# Fitting a minibinder to a greasy helical surface

How can a small protein cover a patch of exposed hydrophobic side chains while accommodating the positive charges at its edge? That is the problem posed by this largely helical site on a phosphoribosyl transferase-like protein from Flavobacteriaceae.

Target sequence: MKVLTLNTETFEKESLKLISKLEVNPDLVVGILSGGGHVLEAIKQHPNVKSSLFEVVTLQRQSTNVKQRFLKPVLSILPYSILNWLRILESNSVKAKISNLDLEKLQDNIIAFDTVNTIAKPIKNMLIIDDAIDSGKTMFVVKSNLQQKFPKAKIKIAVLAWTIDSSIIKPDYYLYNNTLLRFPWSNDYKRK

Starting minibinder, 86 residues: MTPAEEYLAALRSPEFVRRNEEEVEEAQREGLSTREALRAFADTLIDATPDPEIRRVIEELADEYLSSDEPFTVSSFLADVRRRLA

Co-folded model of the target and the binder:
């Protein structure tokens, strides 16, 4: 497994490349904040989604942790060699815990979408976008909730990186597999 | 250099110490106690440490510091980490 760093220009080019893979132009594109919001902004002029409606959703799984305060100050000093090693360790830890996930408990989660608008027209084809899928927990919850809201919709998933093959949900479209991406908004991104 | 050597070199950096002391001070201005801020700093270091022995030393020192009433700073904490690893 390797770590790749995308700068802003490369991130935008890769996001357009991802959307060029679509087989069907969606009626609605839903970005999962915050990473999916960045992808959404990069692609919204692309011909495959130019006529699509665009919405964003946020999962309120906020565990305000005092440690968040020191993430950037500590990580900003560490070289990429260490930061890459830490990302690989975290990814291996997540992978080891996937078999313990209880899908029934995840389906029981009632998710409050902070920013989902009322959509008046019929939605036949929906695309959920995010920057990555690791365990698939977030995407599984989002897709399950959206399918309940739009029971007749065909929902597809596009991500830049599908990092763990054993994820509980798999993307329909991706660019990278078994690869960790560092994005310009990541806490460990160096802005030189 | 090894990941452990690079990590320890980063911890010696005056910029690292200064940047994190400033963050402790900002946390105190926002209402966190010094102990809460330094616990958060130590926990972040534990999560960011590539070497198990360095992680263990940081964990032990953090627990010792937080069990006492003695004041500490980022600088004094990191100096103790370095001494225990020597």
């Amino acid at each position: 497994m390797k770590v790749l760093t995308l700068n802003t220009e490369t991130f935008e080019k890769e996001s357009l490349k991802l959307i060029s893979k679509l087989e069907v132009n969606p009626d609605l594109v839903v970005g999962i904040l915050s990473g999916g919001g960045h992808v959404l902004e990069a692609i919204k002029q692309h011909p495959n989604v130019k006529s699509s409606l665009f919405e964003v959703v946020t999962l309120q799984r906020q565990s305000t942790n005092v440690k968040q305060r020191f993430l950037k100050p500590v990580l900003s000093i560490l070289p990429y060699s260490i930061l890459n090693w830490l990302r690989i360790l975290e990814s291996n830890s997540v992978k080891a815990k996937i078999s313990n996930l209880d899908l029934e408990k995840l389906q029981d989660n009632i998710i409050a979408f902070d920013t989902v608008n009322t959509i008046a027209k019929p939605i036949k084809n929906m695309l959920i976008i995010d920057d990555a899928i690791d365990s698939g927990k977030t995407m599984f919850v989002v897709k399950s909730n959206l399918q309940q809201k739009f029971p007749k919709a065909k929902i597809k998933i596009a991500v830049l990186a599908w990092t763990i093959d054993s994820s509980i949900i798999k993307p329909d479209y991706y660019l990278y597999n078994n690869t960790l991406l560092r994005f310009p908004w990541s806490n460990d991104y160096k802005r030189k | 250099m090894t990941p452990a050597e690079e990590y320890l070199a980063a911890l010696r950096s005056p910029e690292f110490v200064r940047r994190n002391e400033e963050e402790v001070e900002e946390a105190q201005r926002e209402g966190l106690s010094t102990r809460e801020a330094l616990r958060a700093f130590a926990d972040t270091l534990i999560d960011a440490t590539p070497d198990p022995e360095i992680r263990r030393v940081i964990e032990e020192l953090a627990d010792e510091y937080l069990s006492s009433d003695e004041p500490f700073t980022v600088s004094s904490f990191l100096a103790d980490v370095r001494r225990r690893l020597a």

All structures and binding effects here come from computation rather than measurement. Each candidate is made from, and compared with, the template, meaning the best design so far. Below, residues numbered 66 or higher are the target's, and lower numbers are the binder's.

## E6W and E26Q

E6, in the binder's first helix, rests against P79 and I82 and hydrogen-bonds to S81. E26, in the second, grazes R69. Do E6W and E26Q make this binder stickier?

No, it is predicted to be about equally sticky, so the template stays. W6 keeps only the P79 contact, and Q26 still grazes R69. The S81 hydrogen bond seems dispensable.

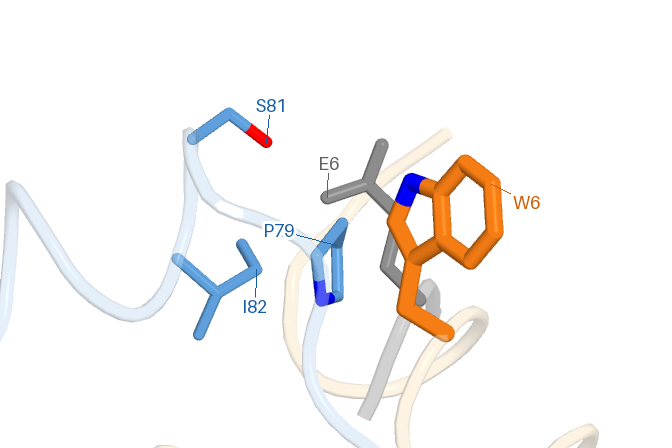
E6W beside P79, S81 and I82, with the old side chain gray, the new one orange and target residues blue. These views use one predicted model apiece and draw its polar contacts as dashes; the text follows the consensus of the predictions, so the two can differ.

## F41A and T44I

In the third helix, F41 and T44 both meet F70 and V74, and T44 also reaches L71. Is the F41A, T44I variant a weaker or stronger partner?

Far weaker, the prediction suggests, and no reliable bound arrangement emerges. Removing a large ring may hollow out the interface, though isoleucine could also crowd it.

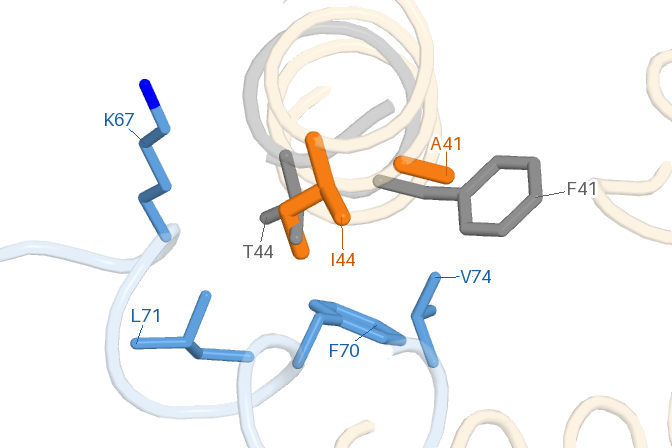
T44I and F41A with target K67, F70, L71 and V74.

## E36M

E36, in the third helix, only brushes V66. How does E36M affect the thermodynamic favourability of binding?

It is essentially unaffected in the model. Methionine also just brushes V66, probably sitting too far out to bury much surface.

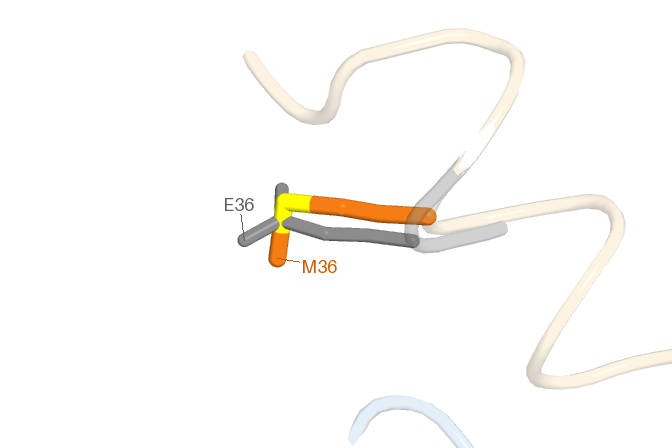
E36M, with no target residue close enough to draw.

## F16Y, A27R and D43P

Second-helix F16 lies against V74 and I77, and A27 against R69. Third-helix D43 meets K67. What happens to predicted affinity with F16Y, A27R and D43P?

It falls sharply, leaving the binder's placement uncertain. Proline may disrupt the helix, arginine may repel R69, or tyrosine may bury a hydroxyl unfavourably. These effects cannot be separated here.

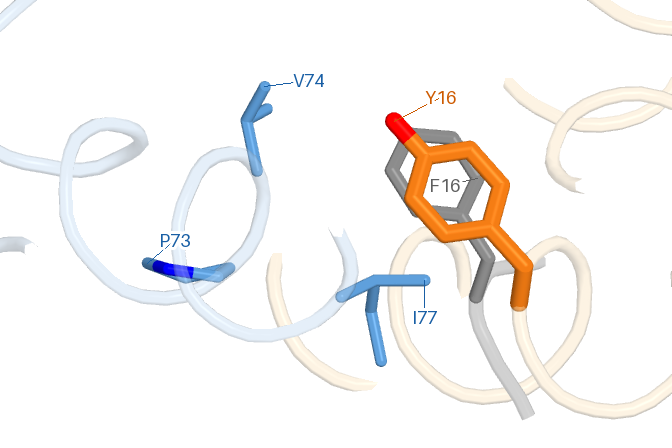
F16Y, overlaid on the template's pose, with target P73, V74 and I77.

## A40G

Third-helix A40 presses its methyl group against V66 and F70. Does A40G make this binder stickier?

Yes, it is predicted to be stickier and becomes the template. G40 only skims V66, K67 and F70, while Y7 and L11 gain contact with I77 and E6 leaves I82. Removing the methyl may let the helices settle more comfortably.

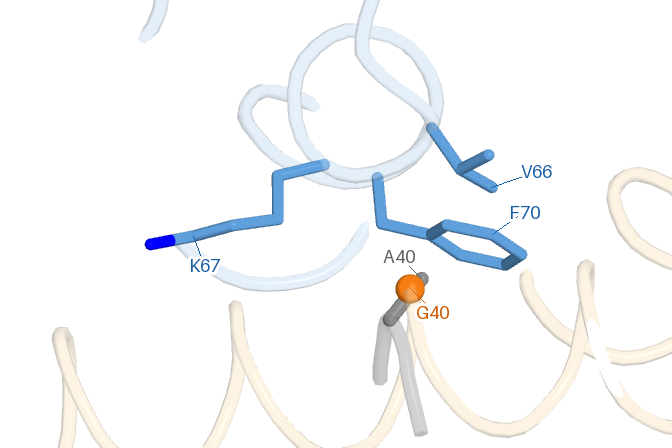
A40G with target V66, K67 and F70.

## E30Q

Second-helix E30 forms a salt bridge with R69. Is the E30Q variant a weaker or stronger partner?

Apparently neither, by prediction, and the swap is dropped. Q30 hydrogen-bonds to R69, suggesting that a neutral polar partner can stand in for the charge.

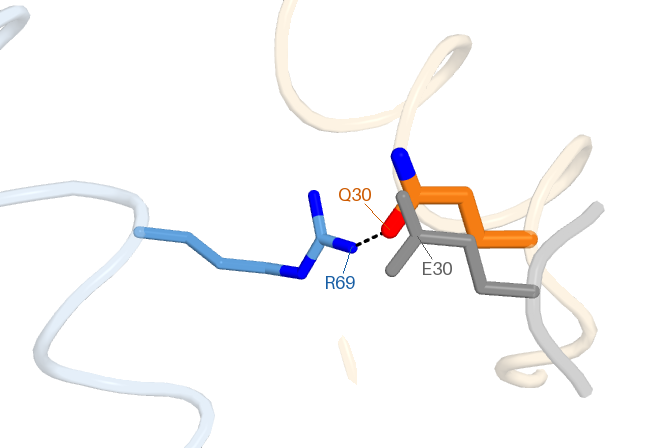
E30Q with target R69.

## F16M and A62L

F16 covers V74 and I77, whereas fourth-helix A62 has no lasting target contact. How do F16M and A62L affect the favourability of binding?

Computed favourability goes up, and both swaps are kept. M16 retains both partners, and L62 stays off the interface. Y7 moves from I77 to I82, A10 and L11 leave I77, and hydrogen bonds form from E6 to S81 and N20 to P73's backbone.

The same shifts accompany E30Q without benefit, so they hardly explain the gain. Flexible methionine may fit better, or leucine may steady the fold.

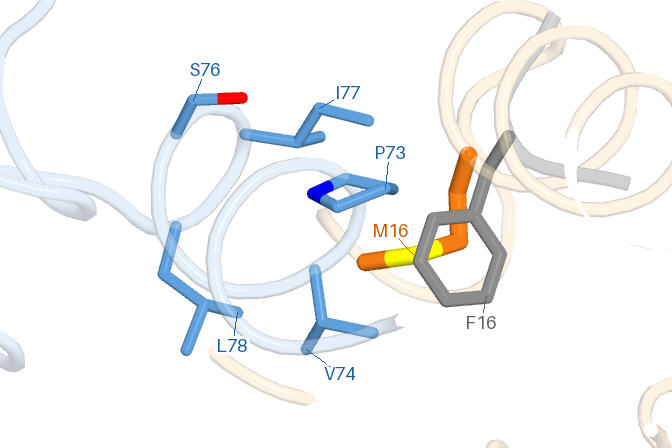
F16M with target P73, V74, S76, I77 and L78.

## T44V

T44 hydrogen-bonds to K67's backbone amid F70, L71 and V74. How does predicted affinity change with T44V?

It rises, and V44 joins the template. Valine gives up the hydrogen bond but touches all four residues, while D43 gains contact with K67. The two side chains are similar in size, so the benefit may come from removing a hydroxyl from oily surroundings.

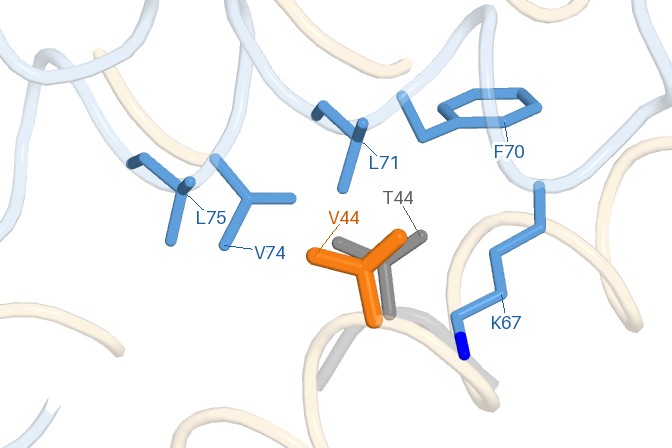
T44V with target K67, F70, L71, V74 and L75.

## E23K

Second-helix E23 lies along R69, F70 and P73, pairing its charge with R69. Does E23K make this binder stickier?

No, it is modelled as about equally sticky, and E23 stays. Lysine loses R69 but keeps F70 and P73. Either the salt bridge adds little, or new contacts from N20 to F70 and P50 to I82 compensate.

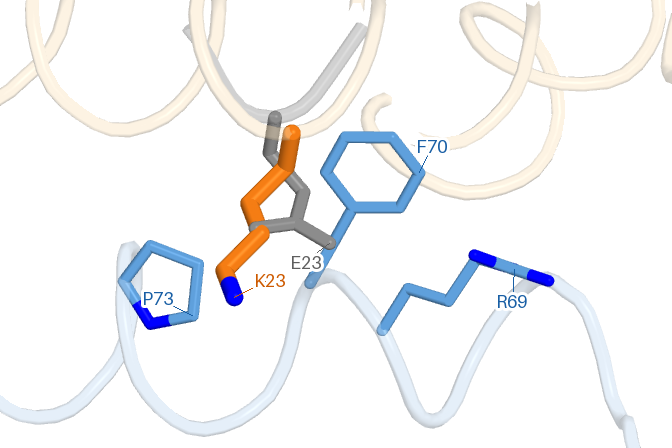
E23K with target R69, F70 and P73.

## S13M and A27L

S13, in a loop, grazes I77, and A27 sits against R69. Is the S13M, A27L variant a weaker or stronger partner?

Weaker, it appears from the model. M13 rests on I77 and L27 reaches both R69 and F70, but E6 loses its bond to S81, Y7 leaves I82, and E15 leaves I77. The added bulk may buy local contact at the expense of the overall fit.

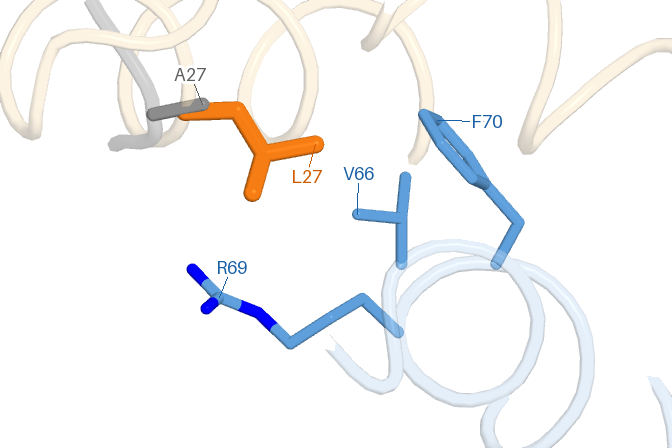
A27L with target V66, R69 and F70, the old binder overlaid on the new pose.

## V44G

V44 nestles among K67, F70, L71 and V74. How does V44G affect the favourability of binding?

It is predicted to be about unchanged, so valine remains. Glycine only skims K67 and L71, while P3 gains W85 and P50 gains L86, perhaps compensating. This fits the idea that losing threonine's hydroxyl matters more than valine's packing.

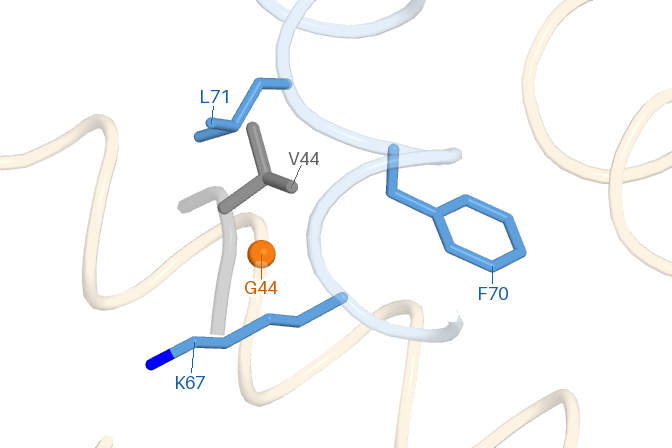
V44G with target K67, F70 and L71, the old binder overlaid on the new pose.

## R19L and E23Y

Second-helix R19 leans on P73, and E23 meets R69, F70 and P73. What do R19L and E23Y do to predicted affinity?

It falls steeply, with no dependable docking. Since E23K is tolerated, losing the salt bridge is an unlikely sole cause. Tyrosine's bulk or the loss of R19 may be responsible.

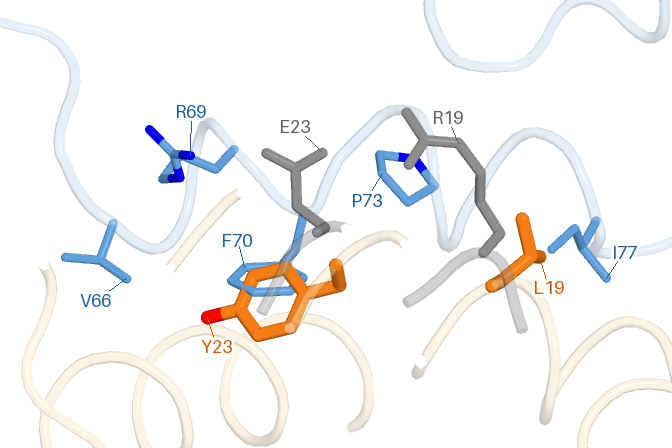
E23Y and R19L, overlaid on the template's pose, with target V66, R69, F70, P73 and I77.

## P3L, F41M and A48S

First-helix P3 grazes I82, F41 covers F70 and V74, and third-helix A48 lightly touches L75, L78, I82 and L86. Do P3L, F41M and A48S make this binder stickier?

Yes, stickier by prediction, and all three enter the template. L3 lies against S81, I82 and W85. M41 keeps only F70, S48's contacts remain light, and V44 gains L75. Leucine's wider hydrophobic coverage is a plausible contributor, although no swap is tested alone.

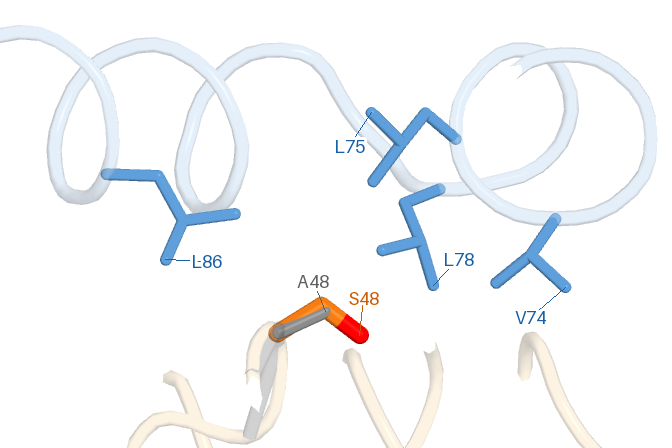
A48S with target V74, L75, L78 and L86.

## N20L and D47I

Second-helix N20 touches P73 and hydrogen-bonds to its backbone. Third-helix D47 forms a salt bridge with K67. Is the N20L, D47I variant a weaker or stronger partner?

Weaker, the calculation indicates. L20 merely brushes F70 and V74, and I47 brushes K67 and L86. The candidate seems to surrender polar interactions for little packing in return.

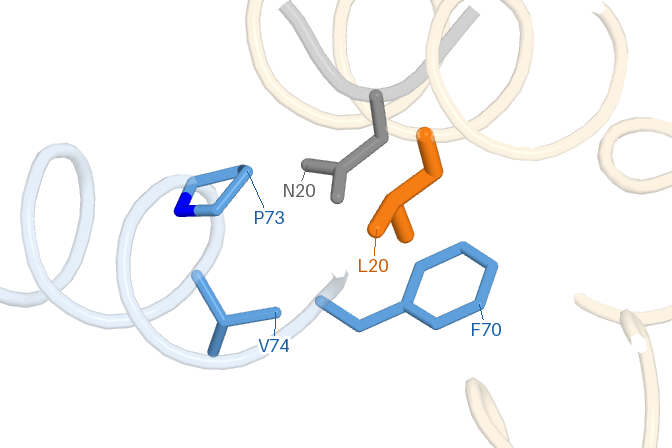
N20L with target F70, P73 and V74.

## E23M and S48V

E23 engages R69, F70 and P73, while S48 skims a hydrophobic patch including L78 and L86. How do E23M and S48V affect the favourability of binding?

Modelled favourability goes down. M23 keeps F70 and P73 but loses R69, and V48 settles against L78 and L86. At P73, R19's contact and N20's hydrogen bond disappear. Because E23K loses R69 harmlessly, valine may be nudging the binder out of place, though that is unproven.

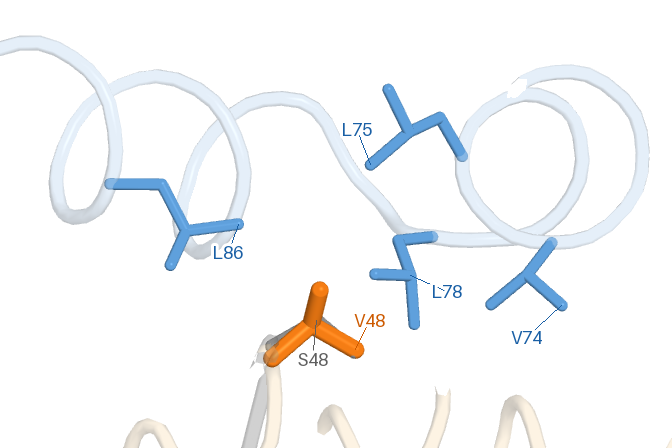
S48V with target V74, L75, L78 and L86.

## Y7R

First-helix Y7 lies across L78 and I82. How does predicted affinity respond to Y7R?

It falls greatly, and the binder cannot be placed with confidence. This lone swap probably fails because it trades an aromatic ring for a charge against hydrophobic side chains.

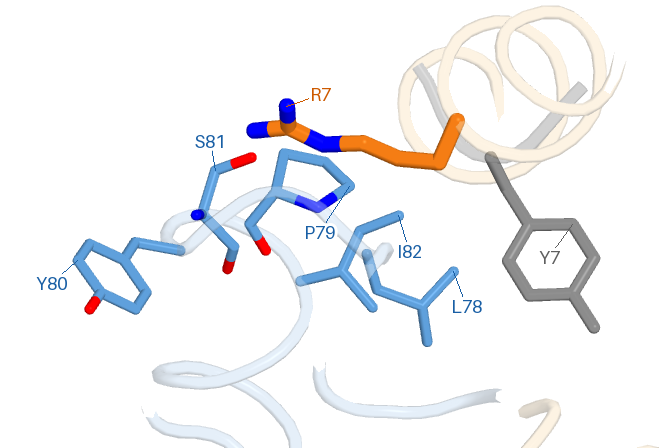
Y7R, overlaid on the template's pose, with target L78, P79, Y80, S81 and I82.

## E6I, E15K and A37L

E6 hydrogen-bonds to S81, second-helix E15 meets I77, and third-helix A37 touches F70. Do E6I, E15K and A37L make this binder stickier?

No, it is predicted to be far less sticky. The binder shifts: I6 meets L78 and L86, L3 moves to L71, and Y7 reaches F70 and V74. K15 has no steady partner, and L37 only grazes V66 and F70. Crowding at position 37 or new hydrophobic surface at position 6 may drive the rearrangement.

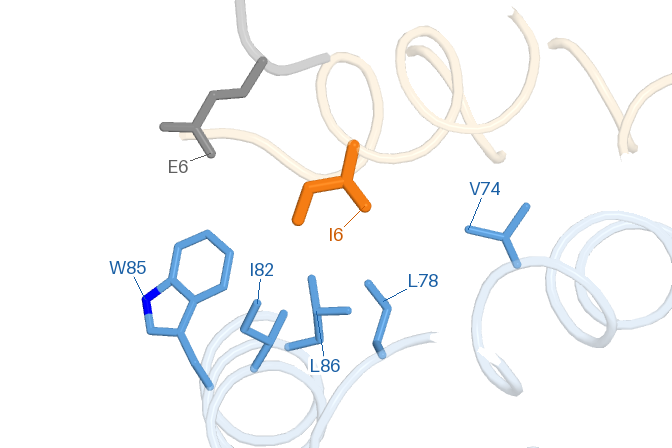
E6I with target V74, L78, I82, W85 and L86, the old binder overlaid on the new pose.

## What this target wants

The best design carries P3L, F16M, A40G, F41M, T44V, A48S and A62L. It has a confidently modelled interface and is predicted to bind far better than the start.

Final sequence: MTLAEEYLAALRSPEMVRRNEEEVEEAQREGLSTREALRGMADVLIDSTPDPEIRRVIEELLDEYLSSDEPFTVSSFLADVRRRLA

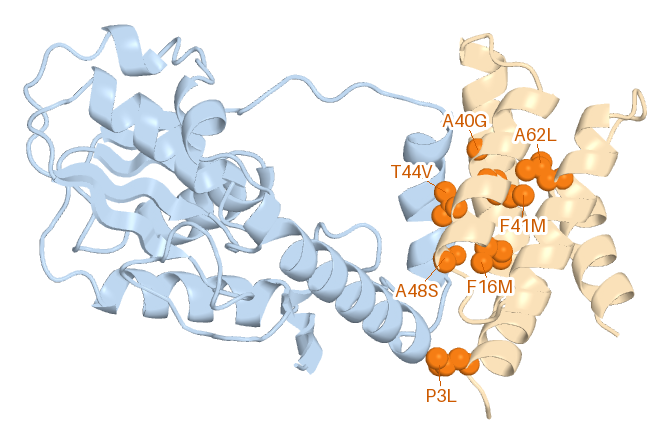
The final complex, with the target pale blue, the binder pale orange and changed side chains as orange spheres.

The predictions favour hydrophobic cover from the binder's first three helices: L3 and Y7 over the target's L78, I82 and W85, M16 on V74 and I77, and M41 on F70. They prefer glycine to alanine at position 40, and valine to threonine at 44, where glycine also serves.

Around that cover, they favour keeping R19 and N20 at P73 and D47 opposite K67, although this evidence comes from combined swaps. Either salt bridge to R69 appears individually replaceable. The clearest thing to avoid is arginine at position 7. Proline within the third helix and extra bulk at 27, 37 or 48 are also suspect, since each appears only in candidates predicted to bind less well.